# A minibinder along the strand edge of RimP

A phenylalanine near the C-terminus of RimP, a ribosome maturation factor from Bacillota, sits among five nonpolar side chains of a 91-residue minibinder. Elsewhere, the binder's first strand pairs with a RimP strand, beside a helix rich in acidic residues.

Target sequence: MSKSIAKQALEIAAGHAKKMNIEVLDAEYVKEGNERYLRVYLYKPEGISVDDCEFVHKAIDKEIDDLDIRESYYLEVSSPGYDKNLRTEREFEIYMNSEVEVSLYKAMDNQKKFTGTLKDRDSENTTLLINDSLKIFDNKNIAKITRAFKL

Starting binder: QKRPPIYFLRMKPAEDVPPAPVDPLKAVDRSKLSAPERLVARRVEQDLGGAKGVRIAGVEQVGEHTFHVTLADADGKKVQVFQVEQLVLER

Predicted complex (target, then binder):
Amino acid sequence: MSKSIAKQALEIAAGHAKKMNIEVLDAEYVKEGNERYLRVYLYKPEGISVDDCEFVHKAIDKEIDDLDIRESYYLEVSSPGYDKNLRTEREFEIYMNSEVEVSLYKAMDNQKKFTGTLKDRDSENTTLLINDSLKIFDNKNIAKITRAFKL
Amino acid sequence: QKRPPIYFLRMKPAEDVPPAPVDPLKAVDRSKLSAPERLVARRVEQDLGGAKGVRIAGVEQVGEHTFHVTLADADGKKVQVFQVEQLVLER
């Protein structure tokens, strides 16, 4: 079986979280600075509590250990932050009509970052409403899509 | 070696919180924060994802796992307190 660590963690967490009416939106195994993180992102419409995170963590802890990850890492169980890259079909469903920031590999109109309302996402394209006009981005040119924070 | 898990909940507006006694034009002096408050400040900065024109003007622990984080825009005209919950468990 050649599943990634992140995909295995996602499957493990989703199996347990479902019993607690908690959705697992995504998981990632990444290096940030000198530290590695295995992150599991939880979602409920009413919001995720510390107790929710603790329950999921305790439920998955042994199975995550059994993955025999060779590197040192932090296991993080949290709700998604504004820095979370939107990746899954479910995430695009949840955050449809929300403000997002699209970061591009290659500039369009001399800009690599665009902020607007998420209006559509399919297998090839992502569409934002920016200043009352729709702008369409080729998914292959999208490096990252995050929610936009505004005071 | 496995490290303690980190729980981080996203910010939400704090309800019925009076204006914090902070200078909205200055970033919080992190050398005056406790260790858990400094960790929250770093995680919130990371969570904001590079949002421009937003400054962390204050961090205050208000419960065992609960913090008030004061955010201000560049001009200090918009100031809002957010509730942040963070738990770091030792194993």
């Amino acid at each position: 079986m050649s599943k990634s660590i992140a995909k295995q963690a996602l499957e493990i967490a989703a199996g347990h979280a479902k019993k607690m009416n908690i959705e697992v939106l995504d998981a990632e195994y990444v290096k940030e600075g000198n530290e590695r993180y295995l992150r599991v992102y939880l979602y409920k419409p009413e919001g995720i509590s510390v107790d929710d995170c603790e329950f999921v963590h305790k439920a998955i802890d042994k199975e995550i250990d059994d993955l025999d990850i060779r590197e040192s890492y932090y296991l993080e169980v949290s709700s998604p932050g504004y820095d979370k890259n939107l990746r899954t079909e479910r995430e695009f469903e949840i955050y449809m009509n929300s403000e997002v920031e699209v970061s591009l590999y290659k500039a369009m109109d001399n800009q690599k970052k665009f902020t607007g309302t998420l209006k559509d996402r399919d297998s090839e394209n992502t569409t934002l409403l920016i200043n009352d006009s729709l702008k369409i981005f080729d998914n292959k040119n999208i490096a990252k899509i995050t929610r936009a924070f505004k005071l | 070696q496995k490290r303690p898990p980190i729980y981080f909940l996203r910010m939400k507006p704090a309800e019925d919180v009076p204006p914090a006694p902070v200078d909205p034009l200055k970033a919080v002096d992190r050398s005056k924060l406790s260790a858990p408050e400094r960790l929250v400040a770093r995680r919130v900065e990371q969570d904001l994802g590079g949002a421009k024109g937003v400054r962390i003007a204050g961090v205050e622990q208000v419960g065992e796992h609960t913090f008030h984080v004061t955010l201000a825009d560049a001009d200090g005209k918009k100031v809002q307190v957010f509730q942040v919950e963070q738990l770091v468990l030792e194993r």

All structures and binding effects here are computed predictions, not experimental findings. Each mutant is made from the running best, initially the starting binder, and compared with it.

## The two ends of the binder

Binder L87 rests on target V50. Taken on its own, L87K is predicted to be binding-neutral and is not kept. Lysine still lies against V50, presumably using its aliphatic stem as leucine would.

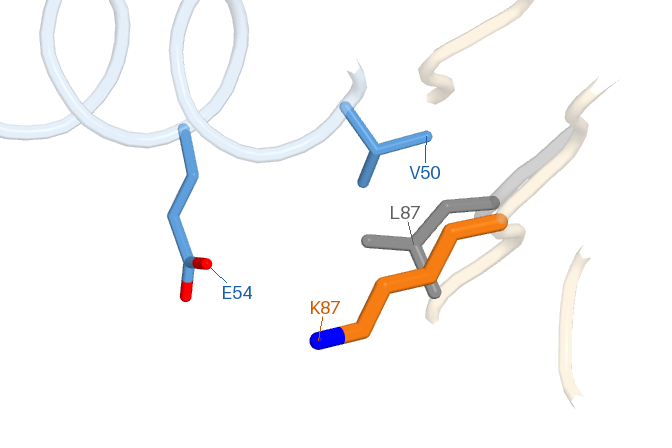
L87K near V50 and E54, with the old side chain gray, the new one orange and target residues blue. The close-ups each come from a single predicted structure, whose polar contacts are dashed; the description keeps to bonds found in a majority of the models.

R3K changes an arginine that pairs with target E35 and contacts Y73 and Y74. Predicted binding is on par with the running best, which stays. Lysine loses two hydrogen bonds but keeps the salt bridge and packing, which apparently suffice.

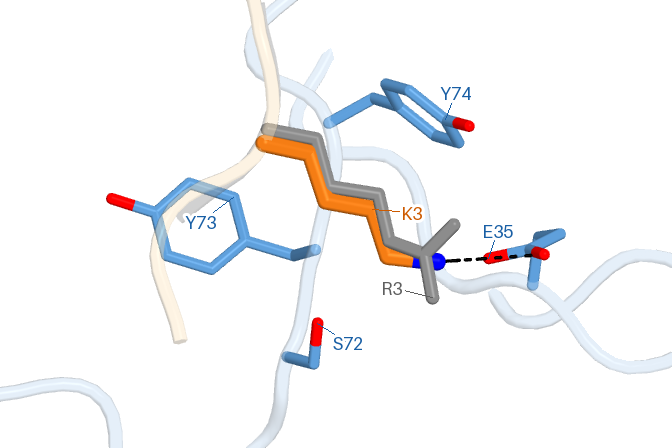
R3K beside target E35, Y73 and Y74.

K2R, P4A and Q46R come together. K2 pairs with target D61 and D65, while P4 and Q46 only graze RimP. With these changes, predicted affinity rises, giving a new running best. R2 keeps both salt bridges and adds packing on target Y73 and L75, and R46 reaches target E76 and D83. Either arginine could explain the gain, and A4 cannot be excluded.

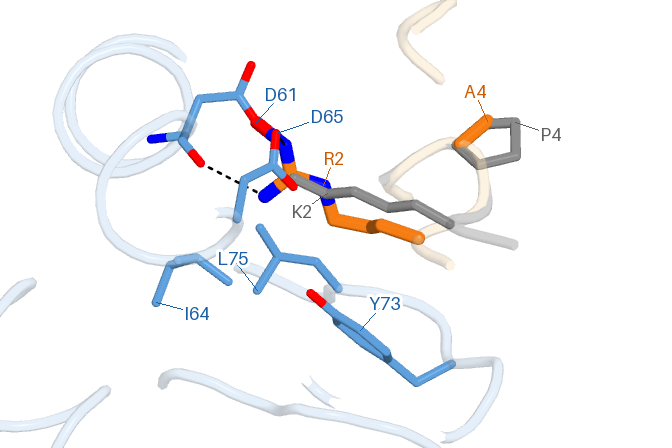
K2R and P4A near target D61, D65, Y73 and L75.

## The loop after the target strand, and the tail

The next mutant combines Y7F, R46D and D47A. In the running best, Y7 skims target V77, R46 holds its two acids, and D47 binds the backbone of target G81 to D83. The predicted outlook is negative, so the set is dropped. F7 meets target E76, but D46 loses both salt bridges and A47 loses G81. An acid facing target D83 plausibly contributes.

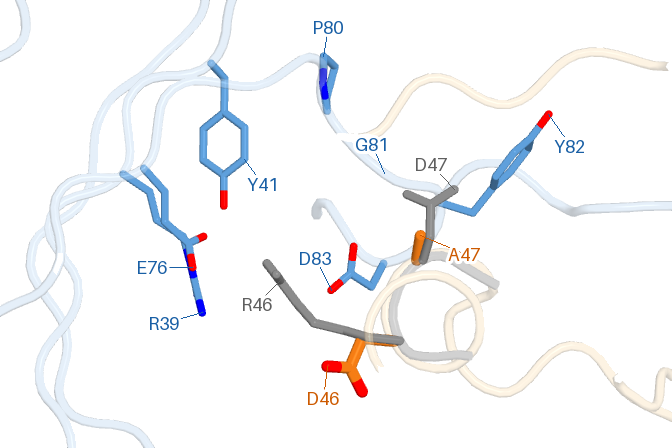
D47A and R46D near target E76, G81, Y82 and D83.

L48M and L71T alter two leucines pressed against target F149. Together they are predicted to disfavor binding strongly and are discarded. The mutant cannot be placed reliably, so its contacts are unknown. The pair may disrupt the nonpolar seat for F149, or the binder's own core.

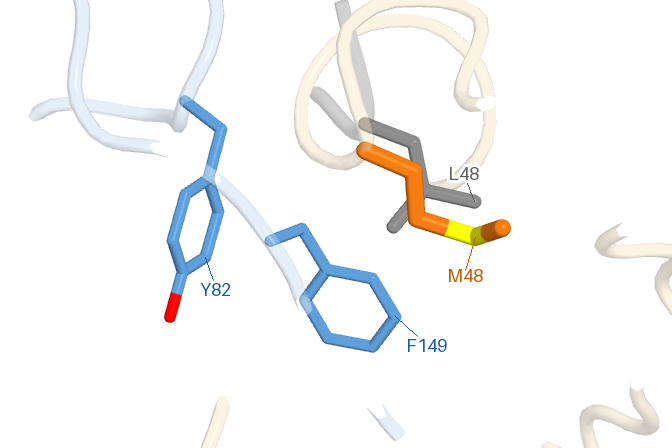
L48M, laid onto the earlier design's pose, with target Y82 and F149.

F82L and E85R change a ring touching target F149 and L151 and a glutamate lying on target V50. Modelled binding is weaker than that of the running best, which stands. L82 has no steady partner and R85 hardly reaches V50, so lost packing at either site could be responsible.

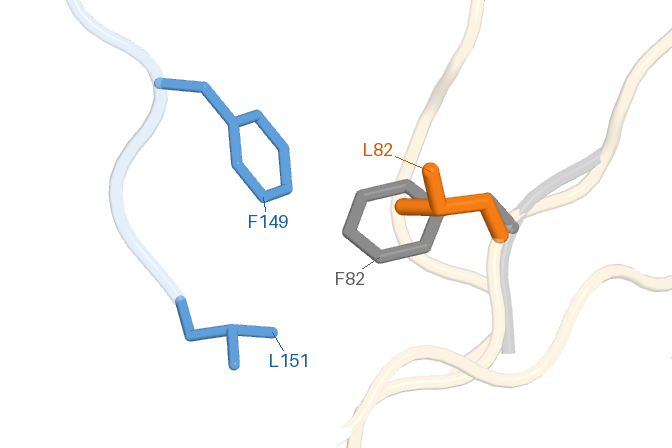
F82L beside target F149 and L151.

Binder R10 only brushes target G47 and S79. With R10P, computed affinity rises, and the change is carried forward. Proline settles against target S79 and G81. Its ring probably fits this loop while stiffening the binder just beyond the paired strand.

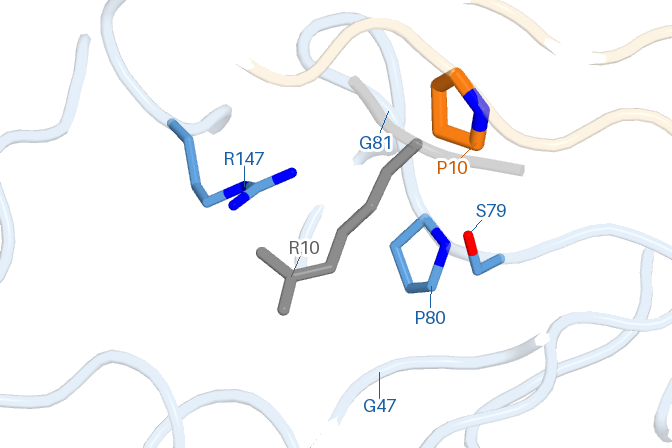
R10P near target S79, P80, G81 and R147.

## The paired strand and its flanks

R2E and P5E replace an arginine engaging target D61, Y73 and L75 and a proline resting on target H57. The predicted outlook is unfavorable, and neither is kept. Both glutamates make only glancing contact. Repulsion from the acidic target helix is a reasonable explanation.

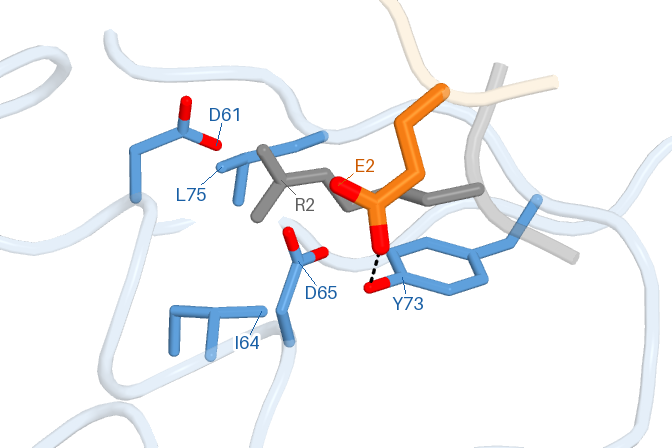
R2E near target D61, D65, Y73 and L75.

R3K returns with P5A, where R3 contacts target E35, Y73 and Y74, and P5 contacts target H57. Taken together, they are predicted to favor binding, and the mutant becomes the running best. Those partners remain, while binder A4 and F8 gain backbone hydrogen bonds to target L75 and S79. Removing proline may regularize the strand, since R3K alone is neutral, though in an earlier background.

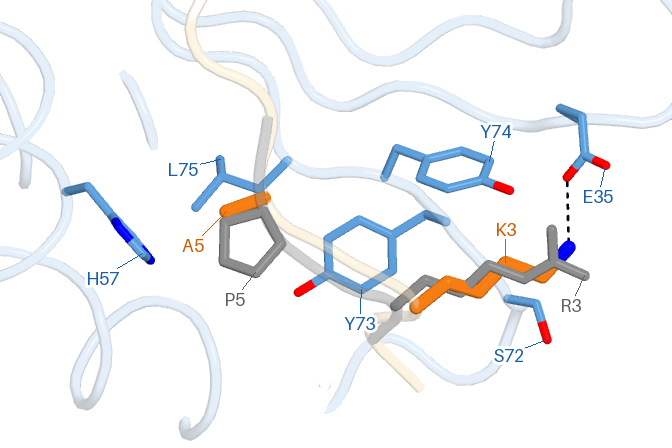
R3K and P5A with target E35, H57, Y73 and Y74.

Q1N, R46N and F82Y span three patches. Q1 bonds to the backbone of target I69, E71 and Y73, R46 now pairs with target E32 and D83, and F82 touches target F149 and L151. Predicted binding is about level with the running best, which stays. N1 still bonds to that loop and Y82 retains the packing, but N46 loses its salt bridges. They may be dispensable, or offset by the other changes.

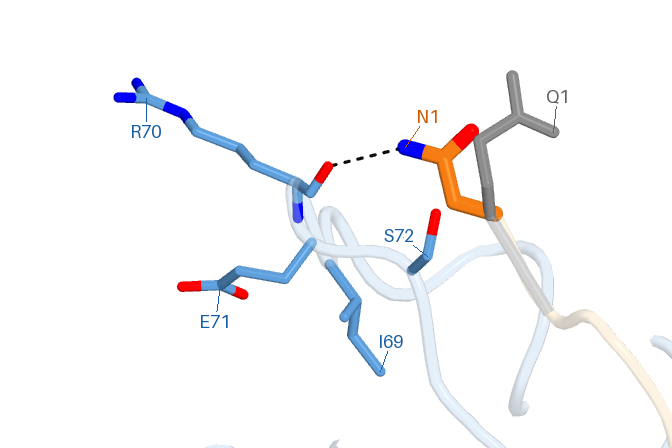
Q1N beside target I69, R70, E71 and S72.

Next are I6V, R43V and D47E. I6 lies on target Y74 and E76, R43 pairs with target E76 and D83, and D47 grips the target loop from G81 to D83. With these, predicted affinity falls, and they are dropped. V6 keeps the strand pairing without the packing, V43 has no steady contact, and E47 loses the bonds to D83. Any of these losses could matter.

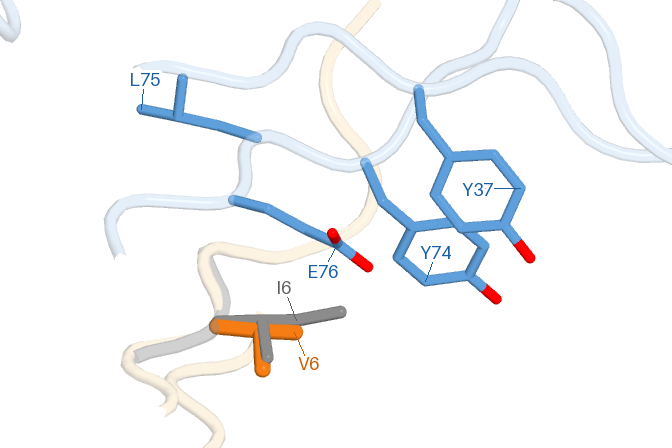
I6V near target Y74, L75 and E76.

A4Y and Y7T change an alanine against target Y74 and a tyrosine that covers target C53, E54 and H57, hydrogen-bonding to the histidine. The predicted outlook is strongly negative, and the pair is set aside. Y4 keeps alanine's contacts, whereas T7 reaches only C53. Losing the ring at position 7 seems the likelier cause, although it is not isolated.

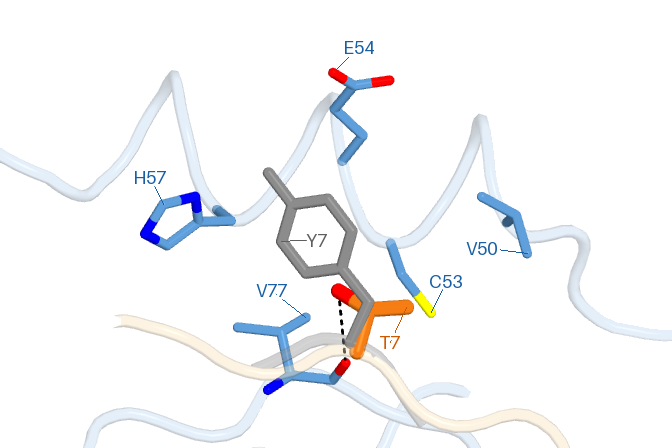
Y7T beside target C53, E54 and H57.

A5M and L71Y enlarge residues touching target H57 and F149, respectively. Together they are predicted to disfavor binding greatly and are not kept. Yet M5 adds target L75 and V77, and Y71 still meets F149, so the local contacts don't explain the result. Crowding is possible, as binder R43 loses its salt bridge to target D83.

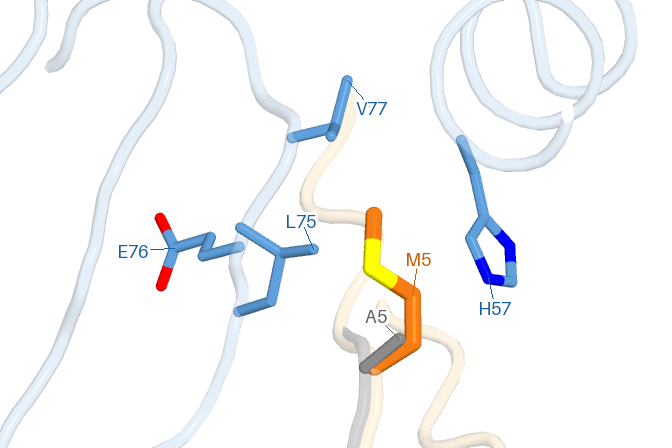
A5M with target H57, L75 and V77.

I6L and K78R alter the isoleucine on target Y74 and E76 and a lysine on target L151. Modelled binding is weaker, leaving the running best unchanged. R78 still reaches L151, but L6 loses Y74. Isoleucine's shape and strand preference may suit this position better.

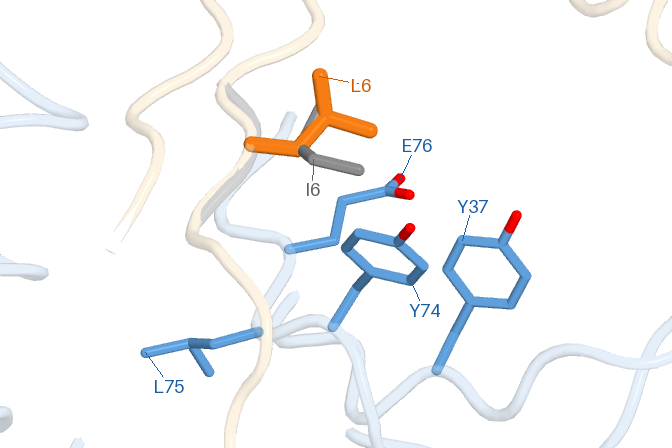
I6L near target Y37, Y74 and E76.

A4V, R46L and K78M change residues contacting, in turn, target Y74 and L75, E32 and D83, and L151. With this trio, expected affinity falls, and it is discarded. V4 and M78 keep their partners, while L46 cannot form salt bridges. Since the mutant containing R46N loses those too without a net penalty, charge alone is an incomplete explanation. Binder F8 also loses its backbone bond to target S79.

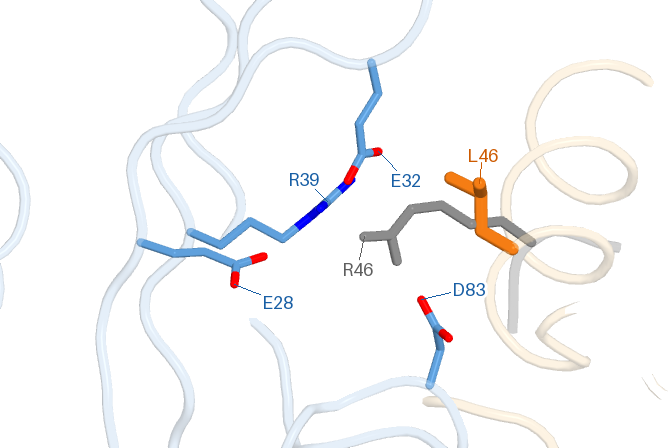
R46L among target E28, E32, R39 and D83.

R2K, P10R and D47S follow. R2 pairs with target D61 and D65, P10 sits on target S79 and G81, and D47 holds target G81 to D83. The computed outlook is sharply negative, so none is retained. K2 loses D65, R10 trades packing for a backbone hydrogen bond to S79, and S47 has only a backbone link to Y82. The reversal at position 10 probably contributes, given the predicted gain from R10P alone.

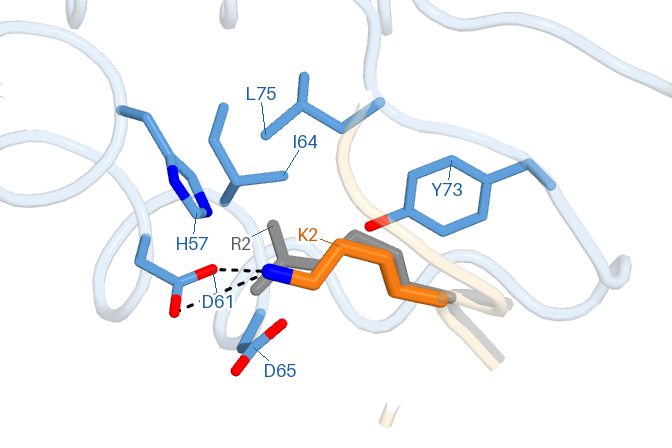
R2K near target D61, D65, Y73 and L75.

Y7R and L9Q replace the ring over target C53, E54 and H57 and the leucine against target I48, S49 and V50. Predicted binding is far weaker than that of the running best, which stands. R7 makes only a backbone hydrogen bond to target S79, and Q9 scarcely meets RimP. Polar side chains seem poorly suited to covering this patch.

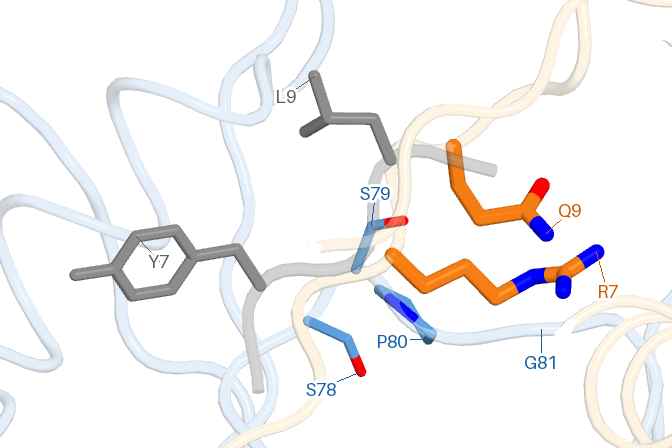
Y7R and L9Q near target S78 to G81, with the old binder laid onto the new pose.

## The whole interface

The best design carries K2R, R3K, P4A, P5A, R10P and Q46R, and is predicted to bind far better than the start.

Final binder: QRKAAIYFLPMKPAEDVPPAPVDPLKAVDRSKLSAPERLVARRVERDLGGAKGVRIAGVEQVGEHTFHVTLADADGKKVQVFQVEQLVLER

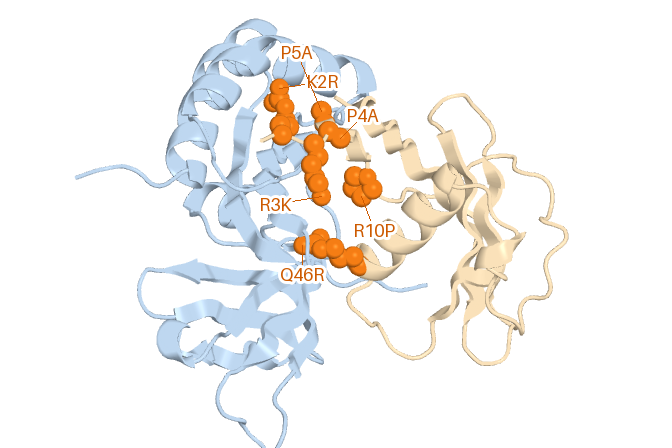
The final complex, with the target pale blue, the binder pale orange and side chains that differ from the start as orange spheres.

The predictions favor a binder strand paired with target Y73 to S79, with alanines at binder positions 4 and 5 and proline just beyond, at 10. Along it, they prefer isoleucine at 6, tyrosine at 7 against the target helix, and leucine at 9. Basic side chains suit the surrounding target acids: arginine at 2 and 43, lysine or arginine at 3, and, less certainly, arginine at 46. Aspartate at 47 holds the target loop, while binder L48, L71 and an aromatic ring at 82 seat target F149.

The models disfavor acids at binder positions 2, 5 and 46, threonine or arginine at 7, glutamine at 9, and reshaping the leucines around F149. Most of these preferences come from combined changes, so they are less certain individually than the one for proline at 10.